Nanobody mutations against a ChlI/MoxR AAA lid domain-containing protein

The target is a ChlI/MoxR AAA lid domain-containing protein from the TACK group; the sequence shown may be one domain of it.

Target sequence: MKKYIVEIVNKIRSMKEIRIGPGPRASIWLYKGSRALAFIEGRGYVIPDDVKKIALLAIPHRFKLKPEVDIEPIEIVRKALEEVEVPKL

Starting nanobody: QVQLVESGGGLVQAGGTLKLSCAASGSTSNLKYMAWYRQAPGKQRELVASIILDFMTYYADSVKGRFTISKDNAENTLYLRMNSLKPEDTAVYYCKAVSLRGLRLTYYWGQGTQVTVSS

A model of the two together, with the target as the first chain:
Amino acid sequence: MKKYIVEIVNKIRSMKEIRIGPGPRASIWLYKGSRALAFIEGRGYVIPDDVKKIALLAIPHRFKLKPEVDIEPIEIVRKALEEVEVPKL
Amino acid sequence: QVQLVESGGGLVQAGGTLKLSCAASGSTSNLKYMAWYRQAPGKQRELVASIILDFMTYYADSVKGRFTISKDNAENTLYLRMNSLKPEDTAVYYCKAVSLRGLRLTYYWGQGTQVTVSS
């Protein structure tokens, strides 16, 4: 999951719509949040859906769009999640 | 559906303390994210603080060390304790909640509560 988390953050940072990309703390939030969600769900391991759920909740606040972009920040996160390869298992 | 009702706003002198409440009602079992936003006249609405999964907190730099977000899960009530209030904290404060079912998000907003800090 660590590689998947980094790929999501890097994907968002690379998107044309982004003026200020997510900072270093965004990966930390994904790590902590996805592990906490797995624990709440009764699991000792993180699955890709845990990471996706936390990204949708936490990451829209962690970047700024260019002024001319008329897209909701959450849709940027959804697009990044669609474009990053989901690890098996 | 979820309804959010804010309360606890008012007029306070600089340096004072207020505690805002946001009571959530309706289908609240899937609320994984709650937050406080504020909007001052002529400014864009801004995130003040958020709480994810009832523990993972975030604070805007302008309020760190002064404001505390918390949630009472038994009452489905979100709180914002605001200490050392400044005139620049004057705004309408809005409660936001996000319901997550699978990967589908639904956003809910309260009507807002006015906070006015006089110098």

Every structure and every outcome here is a model's computed view of the interface, not something measured at the bench. Numbering runs sequentially along each chain.

Leu100 sits in CDR3 of the nanobody. Would the L100Y mutant bind the target less well than the running best, which for now is the starting design?

Prediction: Yes, less well. Leu100 rests against the target's Lys53 and Leu57. Tyr100 keeps both contacts and adds a side-chain hydrogen bond to the backbone of Lys53, but the binder's Leu103 loses Lys53 and its Leu105 loses Leu56. The larger ring probably disturbs these neighbours, costing more than the new bond returns. The running best stays as it was.

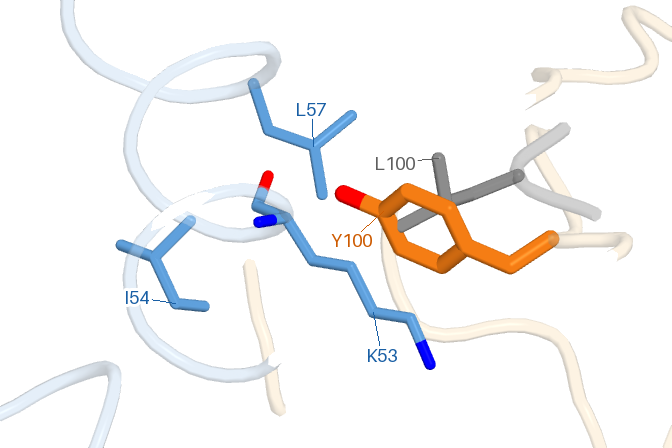
Close-up of L100Y, with the old side chain gray, the new one orange and the target's Lys53, Ile54 and Leu57 blue. In every panel, a dashed line is a polar contact in that particular model; only those that persist from model to model count as bonds in the text.

Ile52 is in CDR2. How would I52F change the interaction with the target?

Prediction: It would weaken it, by a large margin. Ile52 lies against the target's Leu57 and Ala58, both nonpolar. Phe52 is nonpolar too, yet the model finds no placement for it that can be trusted. Size is the likelier problem, since a phenyl ring needs more room than isoleucine. The mutation is dropped.

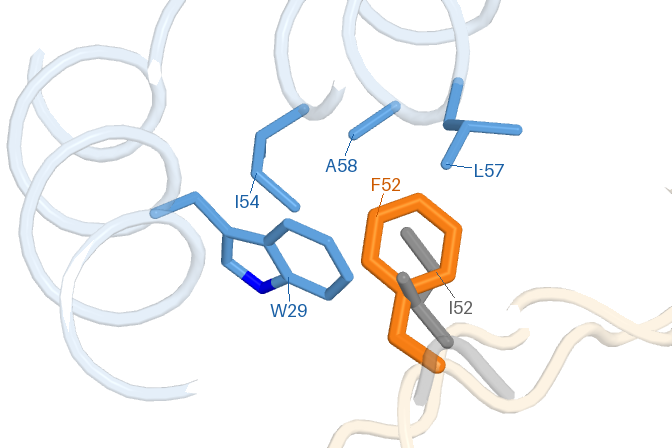
Close-up of I52F, with the target's Trp29, Ile54, Leu57 and Ala58 drawn.

Met56 is also in CDR2. Is complex formation with the target favoured or disfavoured by M56L?

Prediction: Disfavoured. Met56 touches the target's Trp29 and Gly33. Leu56 holds on to Trp29 but swaps Gly33 for the target's Lys32. Both side chains are nonpolar, so polarity is not the issue; perhaps the shorter, branched leucine fits this spot less well than the long, flexible methionine. Met56 stays.

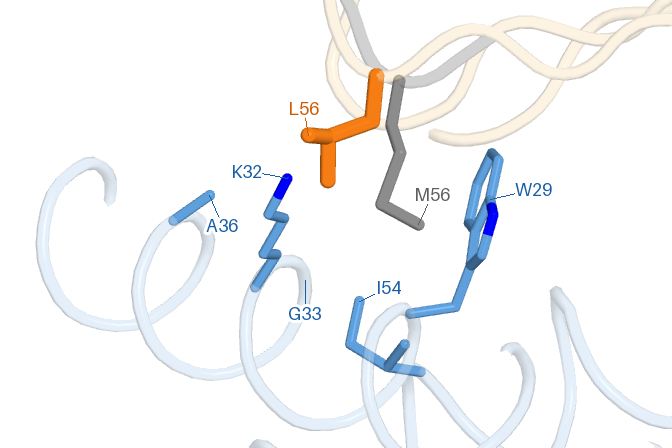
Close-up of M56L, with the target's Trp29, Lys32, Gly33, Ala36 and Ile54 drawn.

Back at CDR3 position 100, a different side chain is tried. Which direction does binding move with L100R?

Prediction: Downward, and steeply. Leu100 contacts the target's Lys53 and Leu57, whereas Arg100 gets no reliable placement at all. A positive charge next to a lysine is likely to be repelled, and arginine is a poor partner for Leu57. The running best is still the starting design.

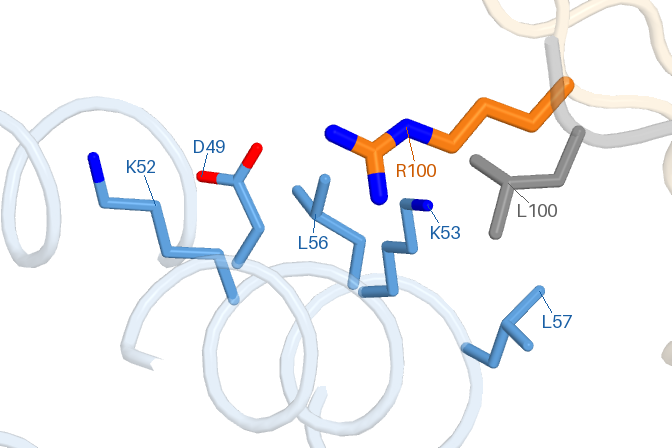
Close-up of L100R, laid onto the earlier design's pose, with the target's Asp49, Lys52, Lys53, Leu56 and Leu57 drawn.

Tyr58 closes this stretch of CDR2. Claim: the Y58D mutant and the running best bind the target about equally. True or false?

Prediction: False; the mutant binds better. Tyr58 leans on the target's Arg62. Asp58 forms a salt bridge with that arginine and also touches Trp29. Elsewhere, the binder's Lys32 gains Leu57, while Ile52 loses Leu57 and Leu53 loses Ile54. Pairing opposite charges is the likely source of the gain. Y58D is carried forward.

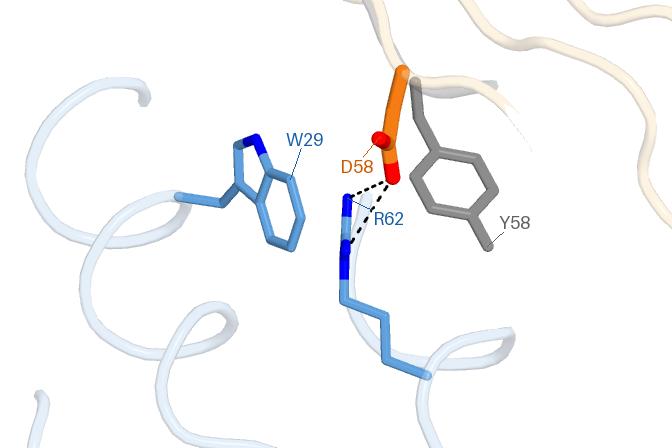
Close-up of Y58D, with the target's Trp29 and Arg62 drawn.

The next mutant carries two mutations: N30F in CDR1 and L105V in CDR3. Would it bind the target less well than the running best?

Prediction: No, it would bind better. Residue 30 has no steady contact with the target either before or after. Leu105 touches the target's Leu56, and Val105 touches both Leu56 and Ile74. That extra nonpolar contact may help, but the mutations were made together, so neither can claim the gain. Both are carried forward.

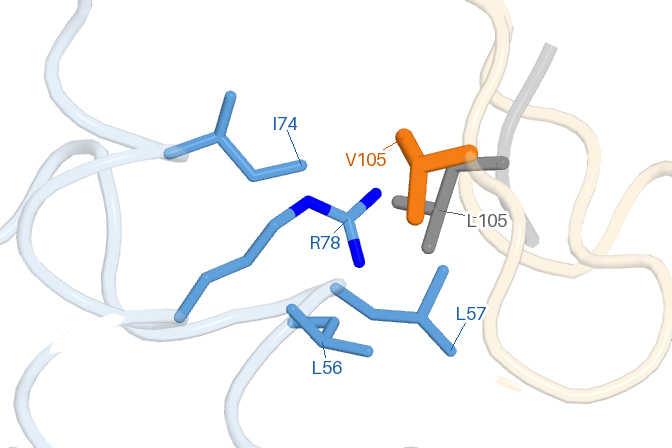
Close-up of L105V, with the target's Leu56, Leu57, Ile74 and Arg78 drawn.

Tyr59 follows Asp58 at the end of CDR2. How would Y59W change the interaction with the target?

Prediction: It likely wouldn't change it. Tyr59 has no steady contact with the target, and Trp59 only grazes Arg25. The binder's Lys64 no longer sits close to that like-charged arginine, but this brings no visible benefit. A side chain at the rim of an interface probably has little leverage. The mutation is not kept.

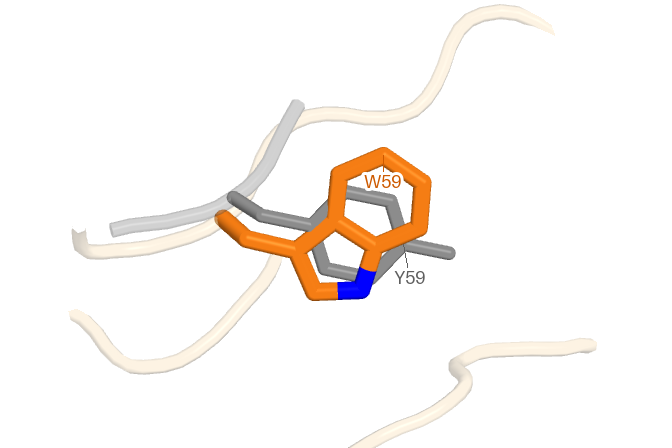
Close-up of Y59W, where no target residue is near enough to be drawn.

Position 100 comes up once more. Is complex formation with the target favoured or disfavoured by L100F?

Prediction: Strongly disfavoured. Leu100 touches the target's Lys53 and Leu57; Phe100 keeps only Lys53. The binder's Lys32 loses Leu57 as well. Phenylalanine is nonpolar like leucine, so the bulk of its ring is the likelier fault, as it may be for tyrosine here. Leu100 remains.

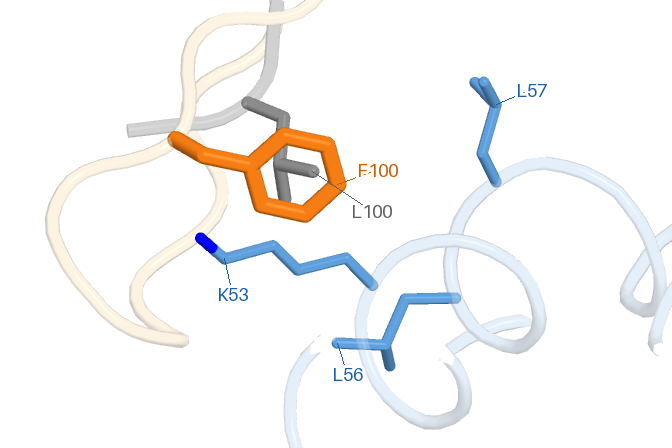
Close-up of L100F, with the target's Lys53, Leu56 and Leu57 drawn.

Another double mutant combines F55I in CDR2 with L103K in CDR3. Which direction does binding move with F55I and L103K?

Prediction: Downward, by a lot. Phe55 sits on the target's Ala36, while Ile55 makes only glancing contact with Ala36 and Ile40. Leu103 covers Lys52, Lys53 and Leu56, and its backbone hydrogen-bonds to Arg78; Lys103 is left just brushing Arg78. Placing a lysine among target lysines probably invites repulsion, though the pair cannot be separated. Neither mutation is kept.

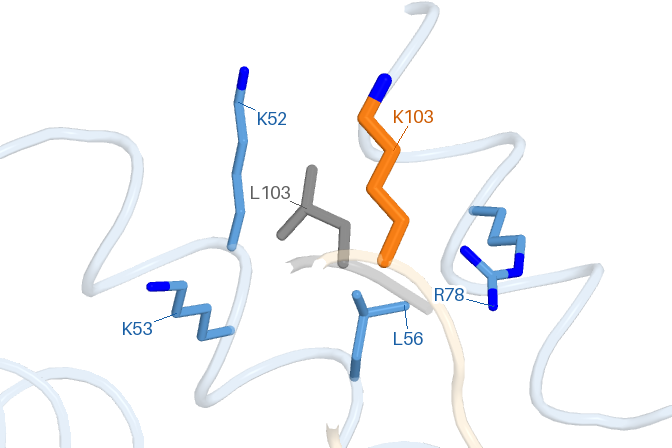
Close-up of L103K, with the target's Lys52, Lys53, Leu56 and Arg78 drawn.

Now D58S in CDR2 is paired with Y107D near the end of CDR3. Claim: this mutant and the running best bind the target about equally. True or false?

Prediction: False; the mutant binds far worse. Ser58 still touches the target's Trp29, but a hydrogen bond to Arg62 replaces the salt bridge made by Asp58. Tyr107 lightly touches Pro60 and Ile74, and Asp107 has no steady contact. Losing the charge pair with Arg62 is a plausible cost, but the share of each mutation is unknown. Asp58 and Tyr107 stay.

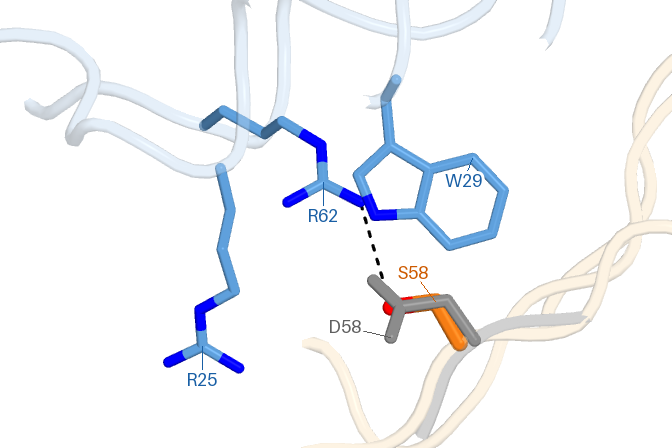
Close-up of D58S, with the target's Arg25, Trp29 and Arg62 drawn.

D58H in CDR2 and V105L in CDR3 are made together. Would this mutant bind the target less well than the running best?

Prediction: Yes, far less well. Asp58 loses both its Trp29 contact and its salt bridge, leaving His58 with a faint touch on Arg62. Leu105 keeps Val105's contacts with Leu56 and Ile74. Other contacts go too: the binder's Lys32 with Leu57, Met56 with the target's Lys32, and Leu103's backbone hydrogen bond to Arg78. Histidine cannot supply aspartate's negative charge, a likely part of the loss, but the two mutations were not tested apart. The running best is unchanged.

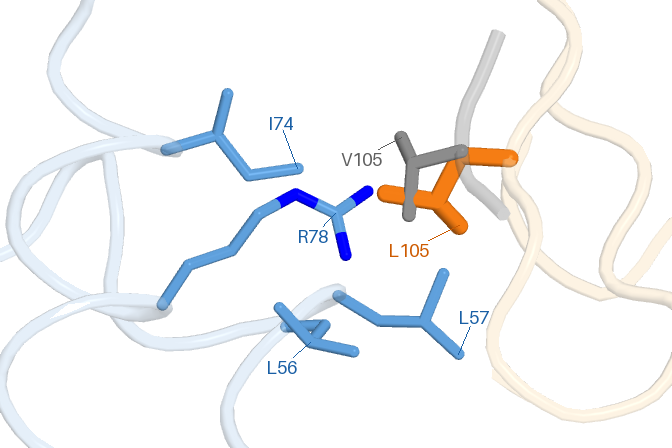
Close-up of V105L, with the target's Leu56, Leu57, Ile74 and Arg78 drawn.

Leu53 lies at the centre of CDR2. How would L53E change the interaction with the target?

Prediction: It would weaken it severely. Leu53 fits against the target's Ala36, Leu37 and Ile40, and Glu53 retains only Ile40. A charged side chain is probably costly to bury among such nonpolar neighbours. Leu53 stays.

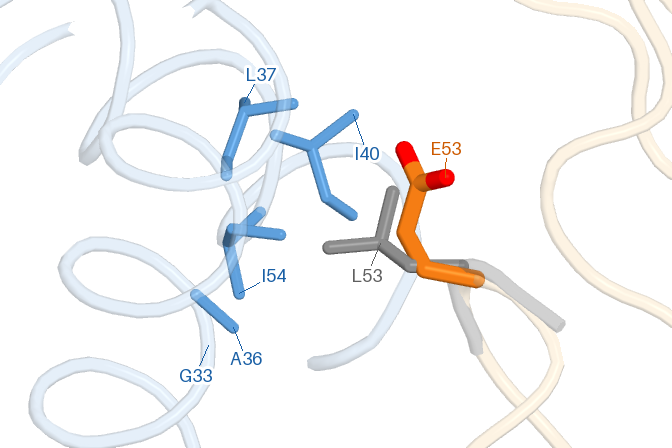
Close-up of L53E, with the target's Gly33, Ala36, Leu37, Ile40 and Ile54 drawn.

The same position can also be stripped of its side chain. Is complex formation with the target favoured or disfavoured by L53G?

Prediction: Strongly disfavoured. Gly53 has no steady contact, so Ala36, Leu37 and Ile40 all lose their leucine partner. Phe55 picks up Ile40, but the binder's Lys32 loses Leu57 and Ile52 loses Ala58. With no side chain, glycine likely leaves the nonpolar patch uncovered. Leu53 stays again.

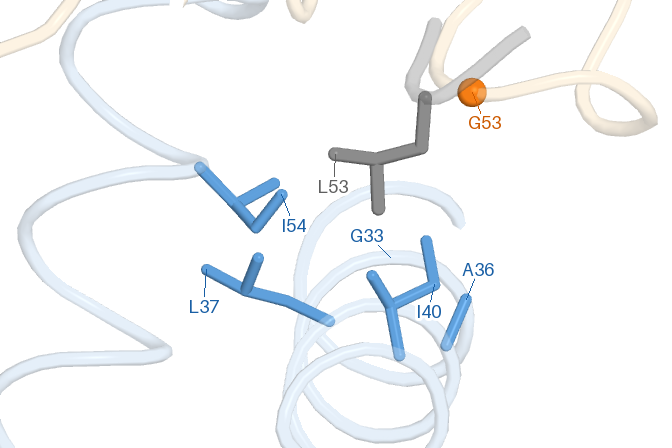
Close-up of L53G, with the target's Gly33, Ala36, Leu37, Ile40 and Ile54 drawn.

Position 52 in CDR2 returns with a subtler change. Which direction does binding move with I52L?

Prediction: Upward. In the running best, Ile52 touches the target's Ala58; Leu52 touches Trp29 and Leu57 instead. Leucine is the same size as isoleucine but branches differently, which may let it reach these larger nonpolar partners without the bulk of a phenyl ring. I52L is carried forward.

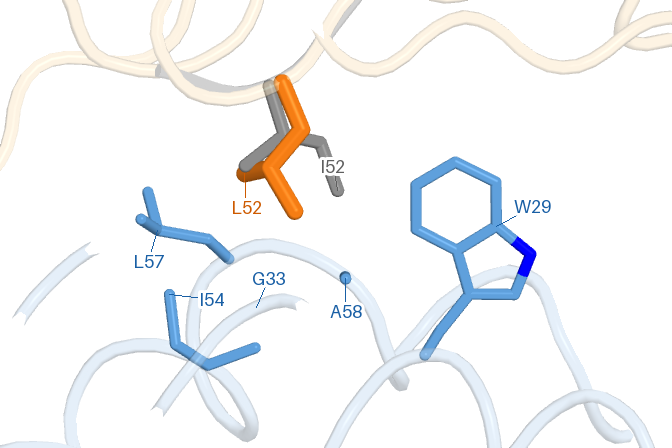
Close-up of I52L, with the target's Trp29, Gly33, Ile54, Leu57 and Ala58 drawn.

F55E in CDR2 and Y107E in CDR3 form the next pair. Claim: this mutant and the running best bind the target about equally. True or false?

Prediction: False; the mutant binds far worse. Phe55 loses its contact with the target's Ala36, and Tyr107 its light touches on Pro60 and Ile74; neither glutamate makes a steady contact. An acidic side chain has little to offer alanine, which may explain part of the drop, but the pair hides how much each mutation contributes. Both are dropped.

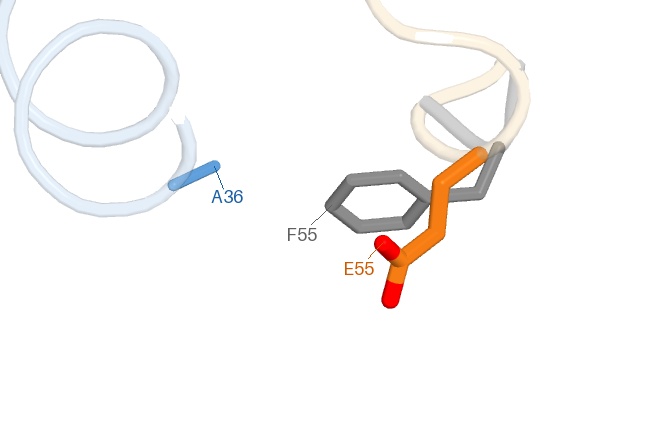
Close-up of F55E, with the target's Ala36 drawn.

Val105 in CDR3 is now changed alone. Would the V105I mutant bind the target less well than the running best?

Prediction: No, about as well. Val105 touches the target's Ile74, and Ile105 adds Leu56 and Leu57. The contacts alone do not explain why this brings no gain; perhaps the nonpolar surface is already served well enough by valine. Val105 is kept.

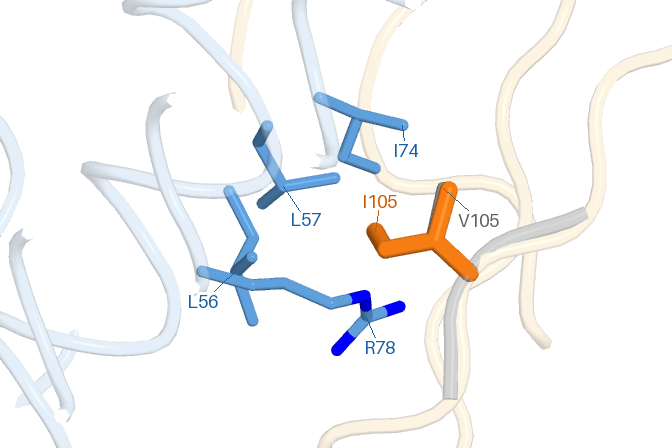
Close-up of V105I, with the target's Leu56, Leu57, Ile74 and Arg78 drawn.

A polar side chain is tried at the same place. How would V105Q change the interaction with the target?

Prediction: It would weaken it greatly. Gln105 keeps Ile74 and gains a hydrogen bond to Arg78, but Leu103's backbone hydrogen bond to Arg78 disappears. A polar amide is probably a poor match for the nonpolar surface around Ile74. Val105 stays.

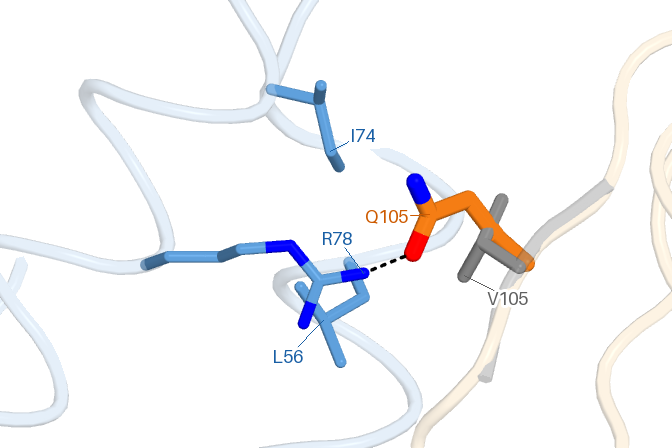
Close-up of V105Q, with the target's Leu56, Ile74 and Arg78 drawn.

The overall best is therefore the design carrying N30F, I52L, Y58D and L105V, predicted to bind far better than the starting nanobody, with a confidently modelled interface.

Best design: QVQLVESGGGLVQAGGTLKLSCAASGSTSFLKYMAWYRQAPGKQRELVASILLDFMTDYADSVKGRFTISKDNAENTLYLRMNSLKPEDTAVYYCKAVSLRGLRVTYYWGQGTQVTVSS

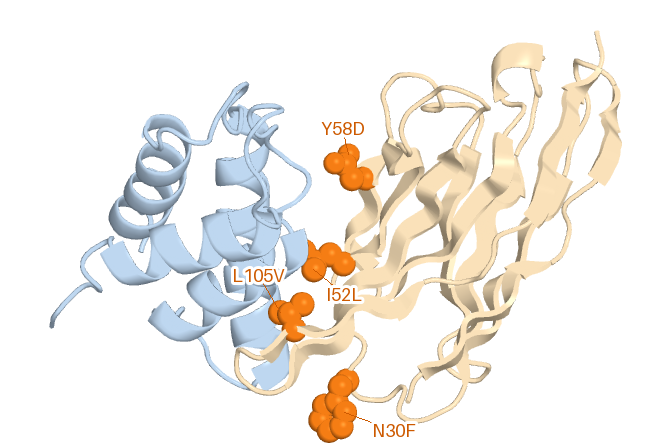
The whole final complex, with the target pale blue, the binder pale orange and the side chains that differ from the start shown as orange spheres.

What does this target want from a binder? The predictions favor a nonpolar CDR2 that fits closely. Leu53 covers the target's Ala36, Leu37 and Ile40, and neither an acid nor a glycine replaces it. Position 52 favors leucine over isoleucine and has no room for phenylalanine. Met56 is preferred to leucine, for reasons the contacts only partly show. Phe55 looks worth keeping on Ala36, though its replacements were only tried alongside other mutations.

Next to this patch, position 58 favors an acid facing Arg62. Aspartate beats tyrosine in a clean comparison; serine and histidine fared badly, but each in a double mutant.

In CDR3, the predictions favor leucine at 100, against Lys53 and Leu57, over tyrosine, phenylalanine or arginine. Position 105 suits a modest nonpolar side chain near Ile74: valine and isoleucine come out level, and glutamine does poorly. Leu103 appears valuable beside Lys52, Lys53 and Leu56, but its lysine replacement was tested only in a pair, as were the acids at Tyr107. The benefit of N30F is likewise unproven on its own.

What to avoid follows from the surface: positive charge near Lys52 and Lys53, acids or polar groups against the nonpolar helices, and bulky rings where leucine already fits.